# An antibody Fv against a LysR-family regulator, mutation by mutation

The target, from a LysR-family helix-turn-helix protein of Alphaproteobacteria: MHLRTERSDVNMNLLRSFCVIAEEKGITAAAKRLRMSQPSVSLALQRLEEQLGCQLVFRGSRHFALTRRGERIYQECAEILRGVHRIAELSQEHSDEAYGTLTLSVISRLRSGLLD

The starting Fv: VH: EVQLQESGPSLVKPSQTLSLTCSVTGDPDSVTYLSWIRKFPGNKLEYMGYIELDGETYYHPSLKSRISITRDTSKNQHYLQLSSVTTEDTATYYCANQDGSYWGEGTLVTVSA VL: DIVLTQSPATLSVTPGDSVSLSCRASQSISKLLHWYQQKSHESPRLLIKYTTQSVSGIPSRFSGSGSGTDFTLSINSVETEDFGMYFCQQVFTDPDTFGGGTKLEIK

This is the structural model for those sequences.
Amino acid sequence: MHLRTERSDVNMNLLRSFCVIAEEKGITAAAKRLRMSQPSVSLALQRLEEQLGCQLVFRGSRHFALTRRGERIYQECAEILRGVHRIAELSQEHSDEAYGTLTLSVISRLRSGLLD
Amino acid sequence: EVQLQESGPSLVKPSQTLSLTCSVTGDPDSVTYLSWIRKFPGNKLEYMGYIELDGETYYHPSLKSRISITRDTSKNQHYLQLSSVTTEDTATYYCANQDGSYWGEGTLVTVSA
Amino acid sequence: DIVLTQSPATLSVTPGDSVSLSCRASQSISKLLHWYQQKSHESPRLLIKYTTQSVSGIPSRFSGSGSGTDFTLSINSVETEDFGMYFCQQVFTDPDTFGGGTKLEIK
Repeated sequence: MHLRTERSDVNMNLLRSFCVIAEEKGITAAAKRLRMSQPSVSLALQRLEEQLGCQLVFRGSRHFALTRRGERIYQECAEILRGVHRIAELSQEHSDEAYGTLTLSVISRLRSGLLD
Repeated sequence: EVQLQESGPSLVKPSQTLSLTCSVTGDPDSVTYLSWIRKFPGNKLEYMGYIELDGETYYHPSLKSRISITRDTSKNQHYLQLSSVTTEDTATYYCANQDGSYWGEGTLVTVSA
Repeated sequence: DIVLTQSPATLSVTPGDSVSLSCRASQSISKLLHWYQQKSHESPRLLIKYTTQSVSGIPSRFSGSGSGTDFTLSINSVETEDFGMYFCQQVFTDPDTFGGGTKLEIK
């Protein structure tokens, strides 16, 4: 078993790209949604798989399918992204006109304590 | 829609190999992982292992020396073999798809002398 | 292996009652937990996947909540067809494990 854990740094951009791949059920539609080229989306997936040490998407299948590990990781990613959305919603409840400064301060504190 | 059905002998003698088949009908292409689960007398469920779309397998460590999960994609059939059975292997055996939304009907296998 | 402890072992209720069934994990499993119902002589029936996600064909009176180590299946206004066994399953790490079950029976 390969341990990858002394740095528990998983790149959030790669996780988001993977979530979009899973939701769109394919690289082509994900690339459109992400406004990226198909090779860039495929590379992002490959990099995430390398960071995690496991395959997330079956290659060469007739139709899109996540591996068992890919499904578990997709469910975690979806929860993380919902949490980020909730953070943004909390900052908007105070004031639209002043939200810029408050939003930045809240996200910075929460990122250091919750997301990393 | 996916339908799963287990088949095989209902009685196996100790030390023999238990062999079961899971037949997948309806939409077999939608099954990306197939799992084998058994339920012991007393309502205890044990996850035995799975086989993925690319043929990679996982086996429960306590069964690893005795279990084999294979498939024939041309027949849409999956196979469970459990060797060197004892009376403690008496259970109802199920196959299920990845998220457990479809289960077979289950087949009771009794291990008895 | 991750141990799932279900409580109570048996829950006796009258149709129309609302109930909660507990599943506690020996370590955090995030939200990677499924709930099943199993009636006598039937296969397990998936009720809730990934703690809170609805399953097609399951009545809305079934709902799930929790995260980490503590999970709950709620049944609002139990109906007579709801009596039977209920199991939780963690899908966080191999091997998957199941709880010991809660029997829901008529009072």

Binder residues are marked HC (heavy chain) or LC (light chain) and numbered sequentially along each chain. Unmarked residues are the target's.

The site has a loop region, including Gln55, Phe58 through Arg62 and Ala65 through Thr67, beside a helical face bearing Arg68, Glu71, Arg72, Gln75, Glu76 and Glu79. Initially the HC covers the loops, the LC lies along the helix, and they meet at Arg68.

All structures and binding effects here are model predictions, not experimental findings. Each mutant is built on and compared with the reference, meaning the best design so far.

## The Phe58 loop and its surroundings

The first mutant combines HC p.Leu53Trp and LC p.Phe92Glu. The leucine rests on Phe58, while the phenylalanine grazes Arg72 and Glu76. This pair is worth a look, because it is predicted to impair binding severely. No reliable pose emerges. Tryptophan may be too bulky, or the glutamate may repel Glu76, but the effects can't be separated.

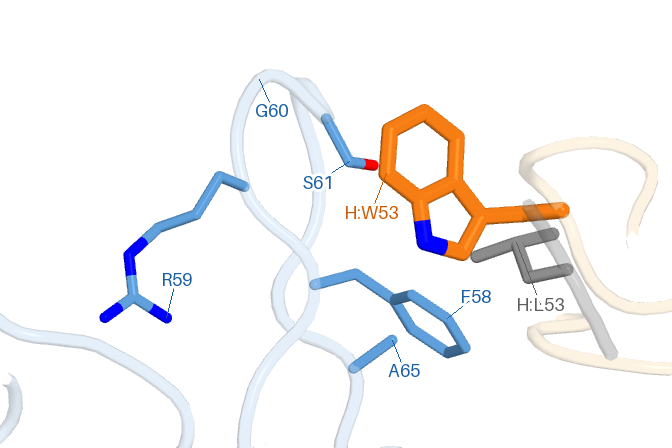
HC p.Leu53Trp by target residues Phe58 to Ser61, with the old side chain gray, the new one orange and the target blue. These views use one predicted model apiece and draw its polar contacts as dashes; some don't hold up in repeat predictions, and the text doesn't count them.

Next come HC p.Tyr33Val, HC p.Leu53Phe and LC p.Gln53Arg. The old residues lie against Arg68, lie against Phe58 and hydrogen-bond to Gln75, respectively. What they produce is weaker predicted binding. HC Phe53 contacts Phe58 and Ser61, but HC Val33 hardly reaches Arg68, and LC Arg53 keeps its hydrogen bond while approaching Arg82. Lost packing and charge repulsion are both plausible costs.

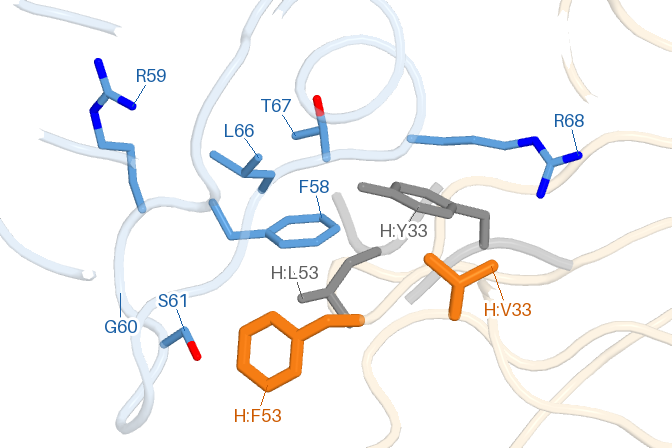
HC p.Leu53Phe and HC p.Tyr33Val with target residues including Phe58, Ser61 and Arg68.

HC p.Asp29Glu lengthens a side chain that forms a salt bridge with Arg62 and leans on His63. With it, predicted binding comes out about equal to the reference. The glutamate only brushes His63, and HC Tyr47 loses its hydrogen bond to Arg68, so neither that bond nor the bridge seems essential.

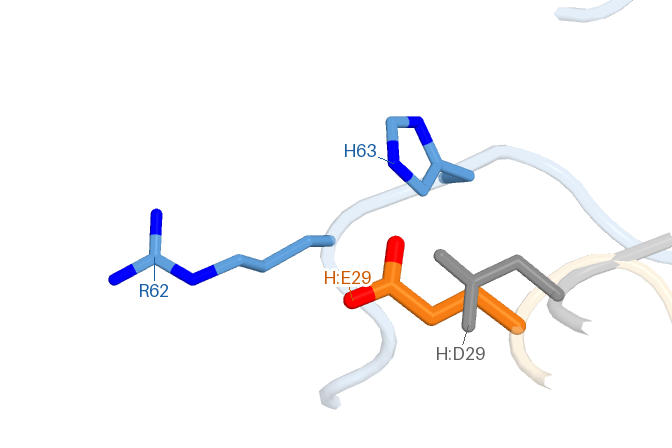
HC p.Asp29Glu beside target Arg62 and His63.

HC p.Asp29Glu returns with HC p.Asp54Glu and HC p.Asp99Trp. HC Asp54 touches Phe58, and HC Asp99 has no lasting contact. Predicted affinity is higher, so this mutant becomes the reference. HC Glu29 bridges to Arg62, and HC Trp99 settles against Glu71. HC Glu54 stays on Phe58 and adds hydrogen bonds to Gln55 and the backbone of Arg59 and Gly60. Since HC p.Asp29Glu alone is neutral, extra reach at HC 54, extra surface at HC 99, or both probably explain the gain.

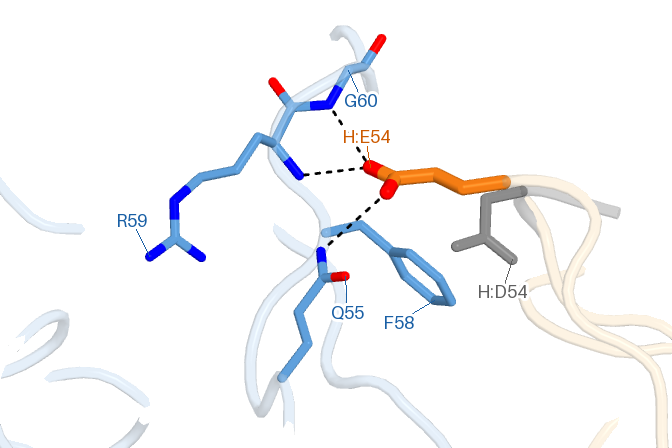
HC p.Asp54Glu with target Gln55, Phe58, Arg59 and Gly60.

HC p.Thr32Gly removes a side chain that only skims Phe58, Ala65 and Leu66. If the binder takes it on, engagement is expected to be badly impaired. The complex has no dependable pose. Such light contacts don't explain that, though glycine may loosen CDR-H1.

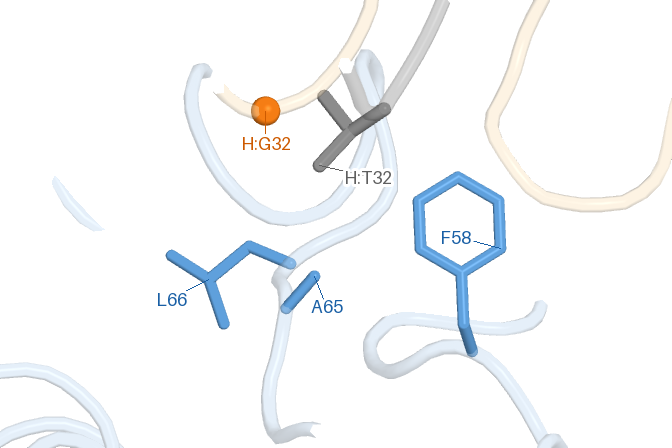
HC p.Thr32Gly near target Phe58, Ala65 and Leu66.

## Around Arg68 and Arg72

For HC p.Val31Ile with HC p.Tyr33Trp, the valine makes no steady contact and the tyrosine lies against Arg68. The predicted effect on binding is neutral. HC Ile31 stays out of contact, while HC Trp33 spreads across Thr67, Arg68 and Glu71. The wider footprint brings no net benefit in this pairing.

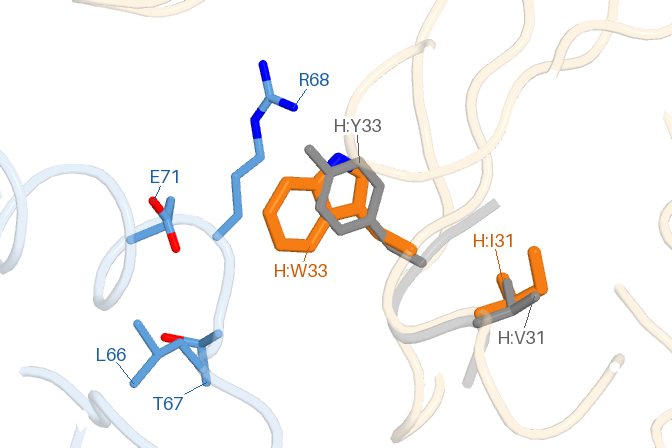
HC p.Tyr33Trp and HC p.Val31Ile with target Leu66, Thr67, Arg68 and Glu71.

HC p.Leu53Ile, LC p.Leu32Phe and LC p.Phe92Tyr replace residues that contact Phe58, sit against Arg72 and Gln75, and graze Arg72, respectively. The combination deserves a look, because it impairs modelled binding. HC Ile53 keeps Phe58, LC Phe32 trades Arg72 for Glu76, and LC Tyr92 just brushes Glu76. The shift away from Arg72 may be the cost.

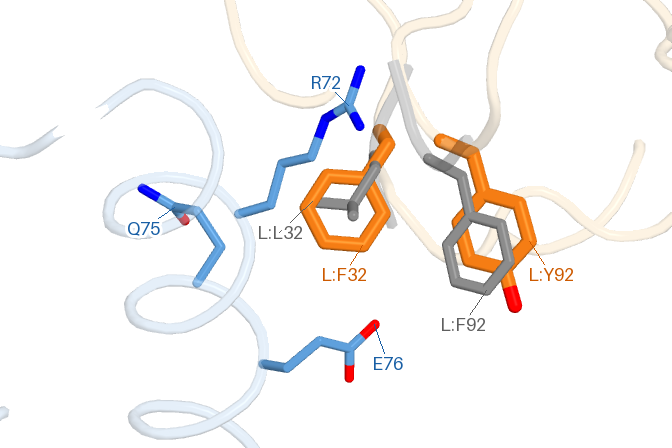
LC p.Leu32Phe and LC p.Phe92Tyr with target Arg72, Gln75 and Glu76.

LC p.Ser30Asn changes a hydrogen-bond partner of Glu76, and the accompanying LC p.Asp96Thr replaces an acid bridging Arg68 and Arg72. What this produces is far weaker predicted binding. No trustworthy pose remains. Removing a negative charge between the arginines is the likelier cause, although the asparagine may contribute.

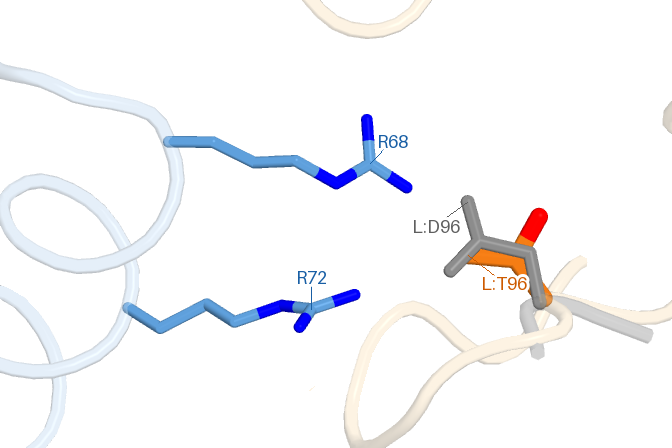
LC p.Asp96Thr beside target Arg68 and Arg72.

Now HC p.Tyr33Trp is paired with LC p.Thr93Glu. The tyrosine rests on Arg68, and the threonine barely reaches Arg72. Predicted binding comes out stronger than for the reference, and both mutations are kept. HC Trp33 covers Arg68 and Glu71, while LC Tyr50 leaves Glu71. LC Glu93 still only grazes Arg72, but its charge may suit the nearby arginines. The tryptophan's earlier pairing was neutral, so it can't simply take the credit.

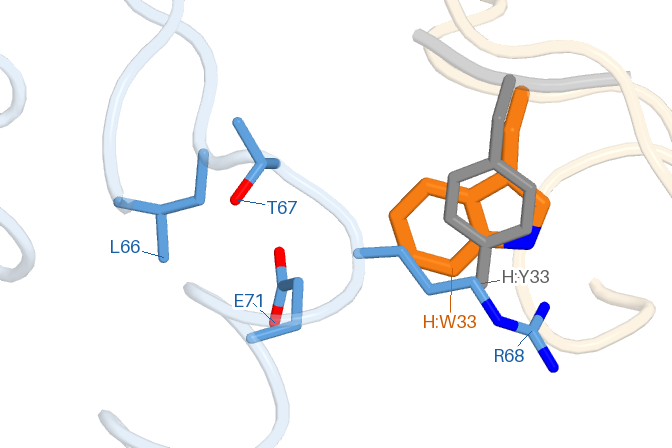
HC p.Tyr33Trp with target Leu66, Thr67, Arg68 and Glu71.

## The helix around Glu71 and Gln75

LC p.Ser30Gly and LC p.Tyr50Lys replace the serine bonded to Glu76 and the ring lying against Gln75. Predicted affinity is lower than the reference's. LC Lys50 gains a salt bridge to Glu71, but LC Gly30 makes no steady contact and LC Gln53 loses its hydrogen bond to Gln75. The new ion pair apparently doesn't repay those losses.

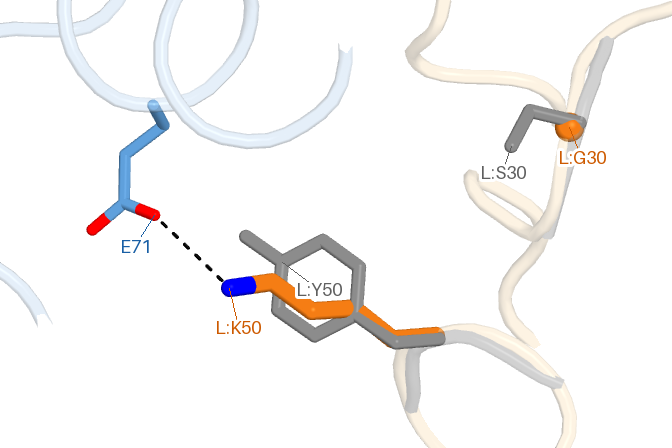
LC p.Tyr50Lys and LC p.Ser30Gly with target Glu71, the old binder overlaid on the new pose.

LC p.Tyr50Phe takes just the hydroxyl off that ring on Gln75. If the binder adopts it, engagement is predicted to be enhanced, making this the new reference. The ring stays on Gln75. Elsewhere, HC Trp99 hydrogen-bonds to Glu71, the LC Phe92 backbone bonds to Arg72, and HC Thr32 meets Phe58, while HC Tyr47 releases Arg68 and LC Asp96 releases Arg72. Dropping the hydroxyl may let the interface seat better.

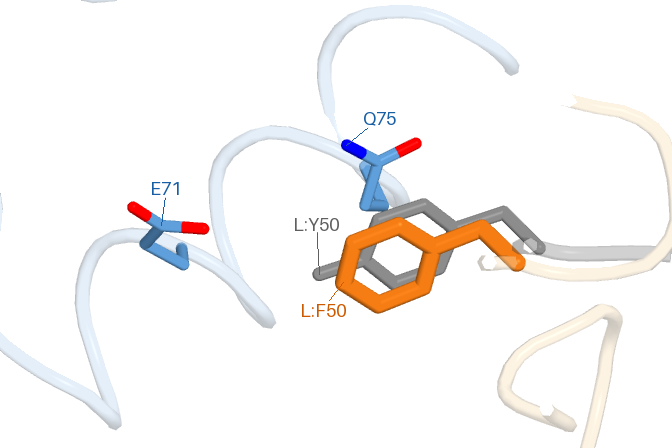
LC p.Tyr50Phe with target Glu71 and Gln75.

Consider HC p.Glu29Trp, HC p.Trp99His and LC p.Gln53Asn together. The glutamate bridges to Arg62, and the glutamine bonds to Gln75. The tryptophan lies across Arg68, Glu71 and Arg72 and hydrogen-bonds to Glu71. The computed verdict on binding is strongly unfavorable. HC Trp29 trades Arg62 for packing and a hydrogen bond at His63, HC His99 keeps only packing on Glu71, and LC Asn53 loses contact. Shortening the latter two side chains probably hurts, though no mutation is isolated.

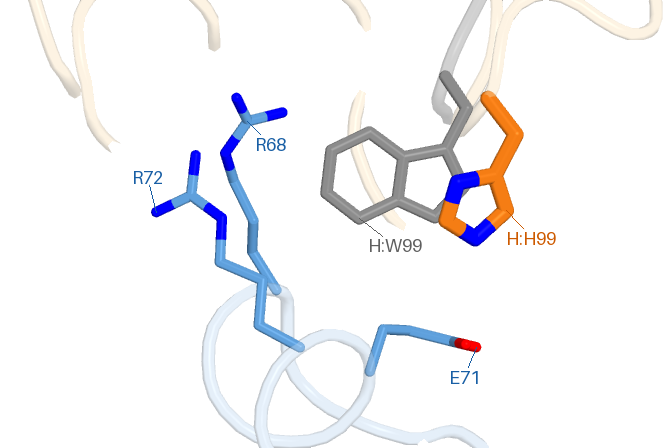
HC p.Trp99His with target Arg68, Glu71 and Arg72.

## Where the loops meet the helix

HC p.Glu52Tyr replaces a residue that touches Phe58 and hydrogen-bonds to the Arg68 backbone. It is worth examining, because it is predicted to impair binding. The tyrosine keeps the backbone bond but lies against Thr67 and Arg68 instead of Phe58. HC Glu54 loses its bonds to Gln55, Arg59 and Gly60, suggesting that the ring displaces CDR-H2.

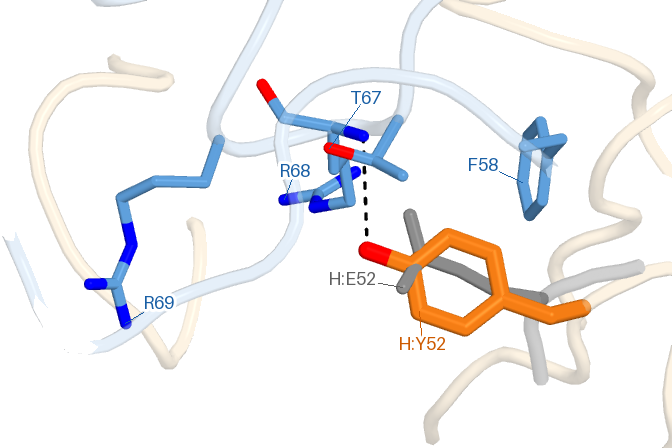
HC p.Glu52Tyr with target Phe58, Thr67, Arg68 and Arg69.

Another mutant carries HC p.Thr32Val, HC p.Glu56Asp and HC p.Trp99Gly. The threonine contacts Phe58 and Ala65, the glutamate has no steady partner, and the tryptophan spans Arg68, Glu71 and Arg72. The result is weaker modelled binding. HC Val32 preserves the threonine's contacts, while HC Asp56 and HC Gly99 make no lasting ones. The missing indole ring is the main suspect.

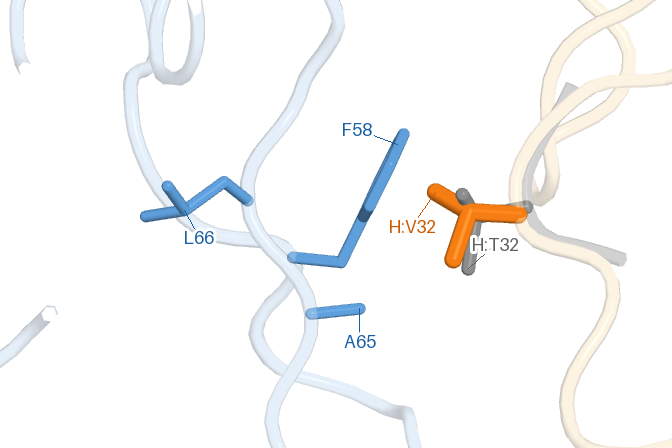
HC p.Thr32Val with target Phe58, Ala65 and Leu66.

LC p.Asp96Gln neutralizes an acid that forms a salt bridge with Arg68. With this alone, predicted binding comes out far weaker than for the reference. The glutamine merely rests against Arg68, and HC Trp99 loses its bond to Glu71. Together with the earlier threonine mutant, this suggests the position needs its charge.

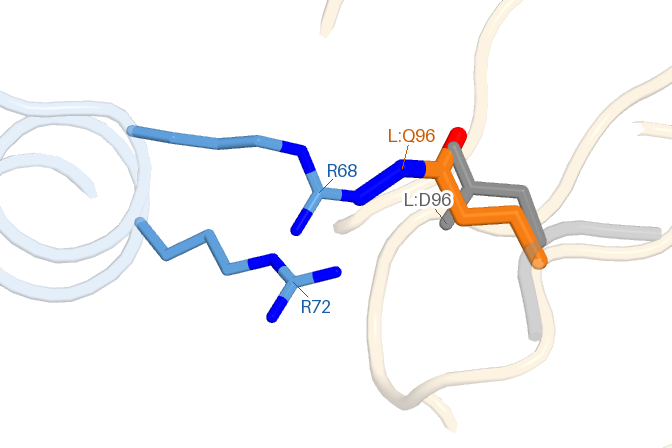
LC p.Asp96Gln beside target Arg68 and Arg72.

HC p.Trp33Tyr reverts the ring covering Thr67, Arg68 and Glu71, while HC p.Gln98Asn shortens a residue with no steady contact. Predicted affinity is lower. The tyrosine reaches only Arg68, and HC Trp99 slips off Arg72, although LC Lys31 gains a salt bridge to Glu79. The larger ring probably helps in this background, but an indirect effect of HC Asn98 is possible.

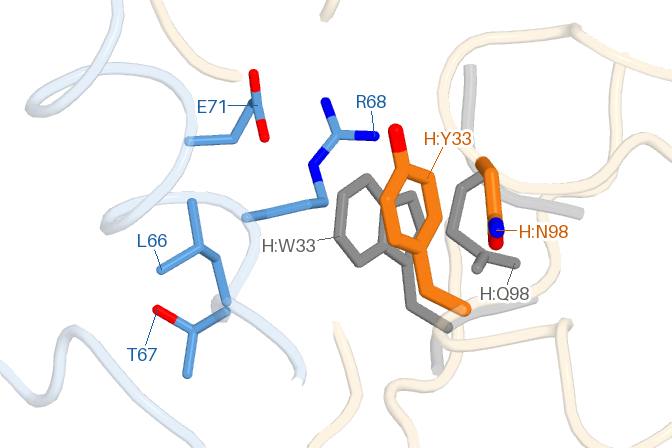
HC p.Trp33Tyr and HC p.Gln98Asn with target Leu66, Thr67, Arg68 and Glu71.

HC p.Glu54Asp shortens the acid bonded to Gln55, Arg59 and Gly60, and HC p.Trp99Ser removes the ring spanning Arg68, Glu71 and Arg72. If the binder takes on both, engagement is expected to be impaired. HC Asp54 keeps only its Phe58 contact, and HC Ser99 has no steady partner. Both look too short, which fits the earlier gain from enlarging these positions together.

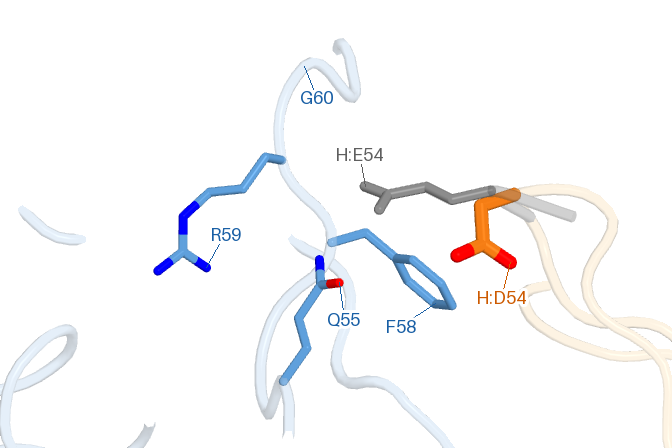
HC p.Glu54Asp with target Gln55, Phe58, Arg59 and Gly60.

HC p.Trp99Tyr swaps that same ring, alongside LC p.Glu93Met and LC p.Asp94Leu. The glutamate grazes Arg72, and the aspartate bridges Arg68 and Arg72. The predicted effect on binding is strongly unfavorable. HC Tyr99 still touches and bonds to Glu71 but leaves the arginines. LC Met93 loses contact, and LC Leu94 only leans on Arg68. Stripping negative charge from CDR-L3 likely contributes, as may the smaller ring.

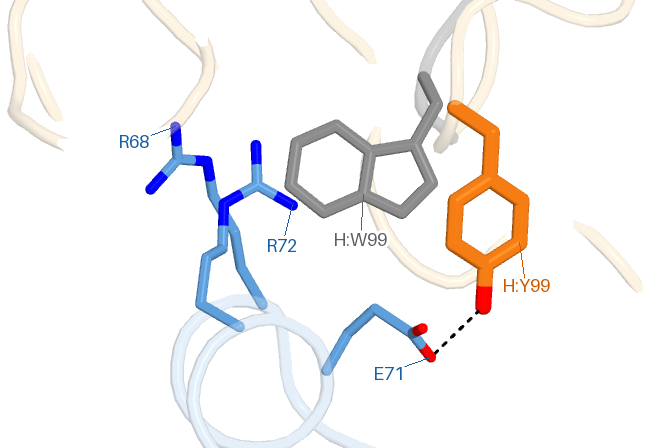
HC p.Trp99Tyr with target Arg68, Glu71 and Arg72.

## What this surface wants

The best design is the reference established by LC p.Tyr50Phe. It also carries HC p.Asp29Glu, HC p.Tyr33Trp, HC p.Asp54Glu, HC p.Asp99Trp and LC p.Thr93Glu. It has a confidently modelled interface and is predicted to bind far better than the start.

Its sequence: VH: EVQLQESGPSLVKPSQTLSLTCSVTGDPESVTWLSWIRKFPGNKLEYMGYIELEGETYYHPSLKSRISITRDTSKNQHYLQLSSVTTEDTATYYCANQWGSYWGEGTLVTVSA VL: DIVLTQSPATLSVTPGDSVSLSCRASQSISKLLHWYQQKSHESPRLLIKFTTQSVSGIPSRFSGSGSGTDFTLSINSVETEDFGMYFCQQVFEDPDTFGGGTKLEIK

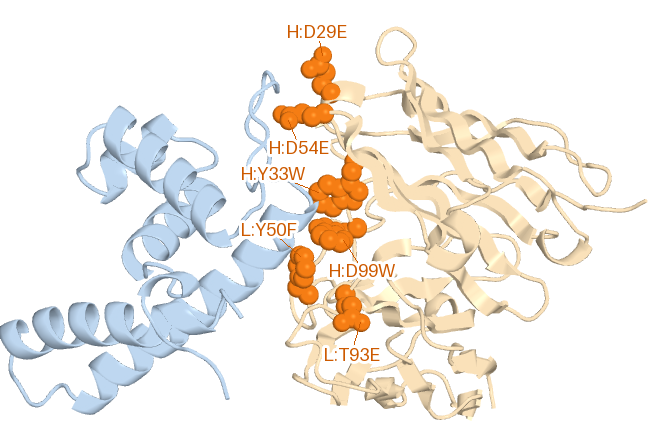
The final complex, with the target pale blue, the binder pale orange and side chains that differ from the start as orange spheres.

The predictions favor acids and large aromatics around Arg68, Glu71 and Arg72. LC Asp96 has the most direct support, and LC Asp94 bridges the arginines too. Tryptophans at HC 33 and HC 99 offer broad surfaces to these long side chains, though their evidence comes from combined mutations.

In the loop region, the models favor HC Glu54 reaching the backbone of Arg59 and Gly60, with HC Thr32, HC Glu52 and HC Leu53 around Phe58. At HC 29, facing Arg62, either acid appears acceptable. Along the helix, they favor phenylalanine at LC 50 and leucine at LC 32 against Gln75, with LC Gln53 and LC Ser30 hydrogen-bonding to Gln75 and Glu76.

The single mutations to avoid, by these predictions, are glutamine at LC 96, glycine at HC 32 and tyrosine at HC 52. Less directly, they argue against removing other CDR-L3 acids, shrinking HC 99, or placing a positive charge near Arg82.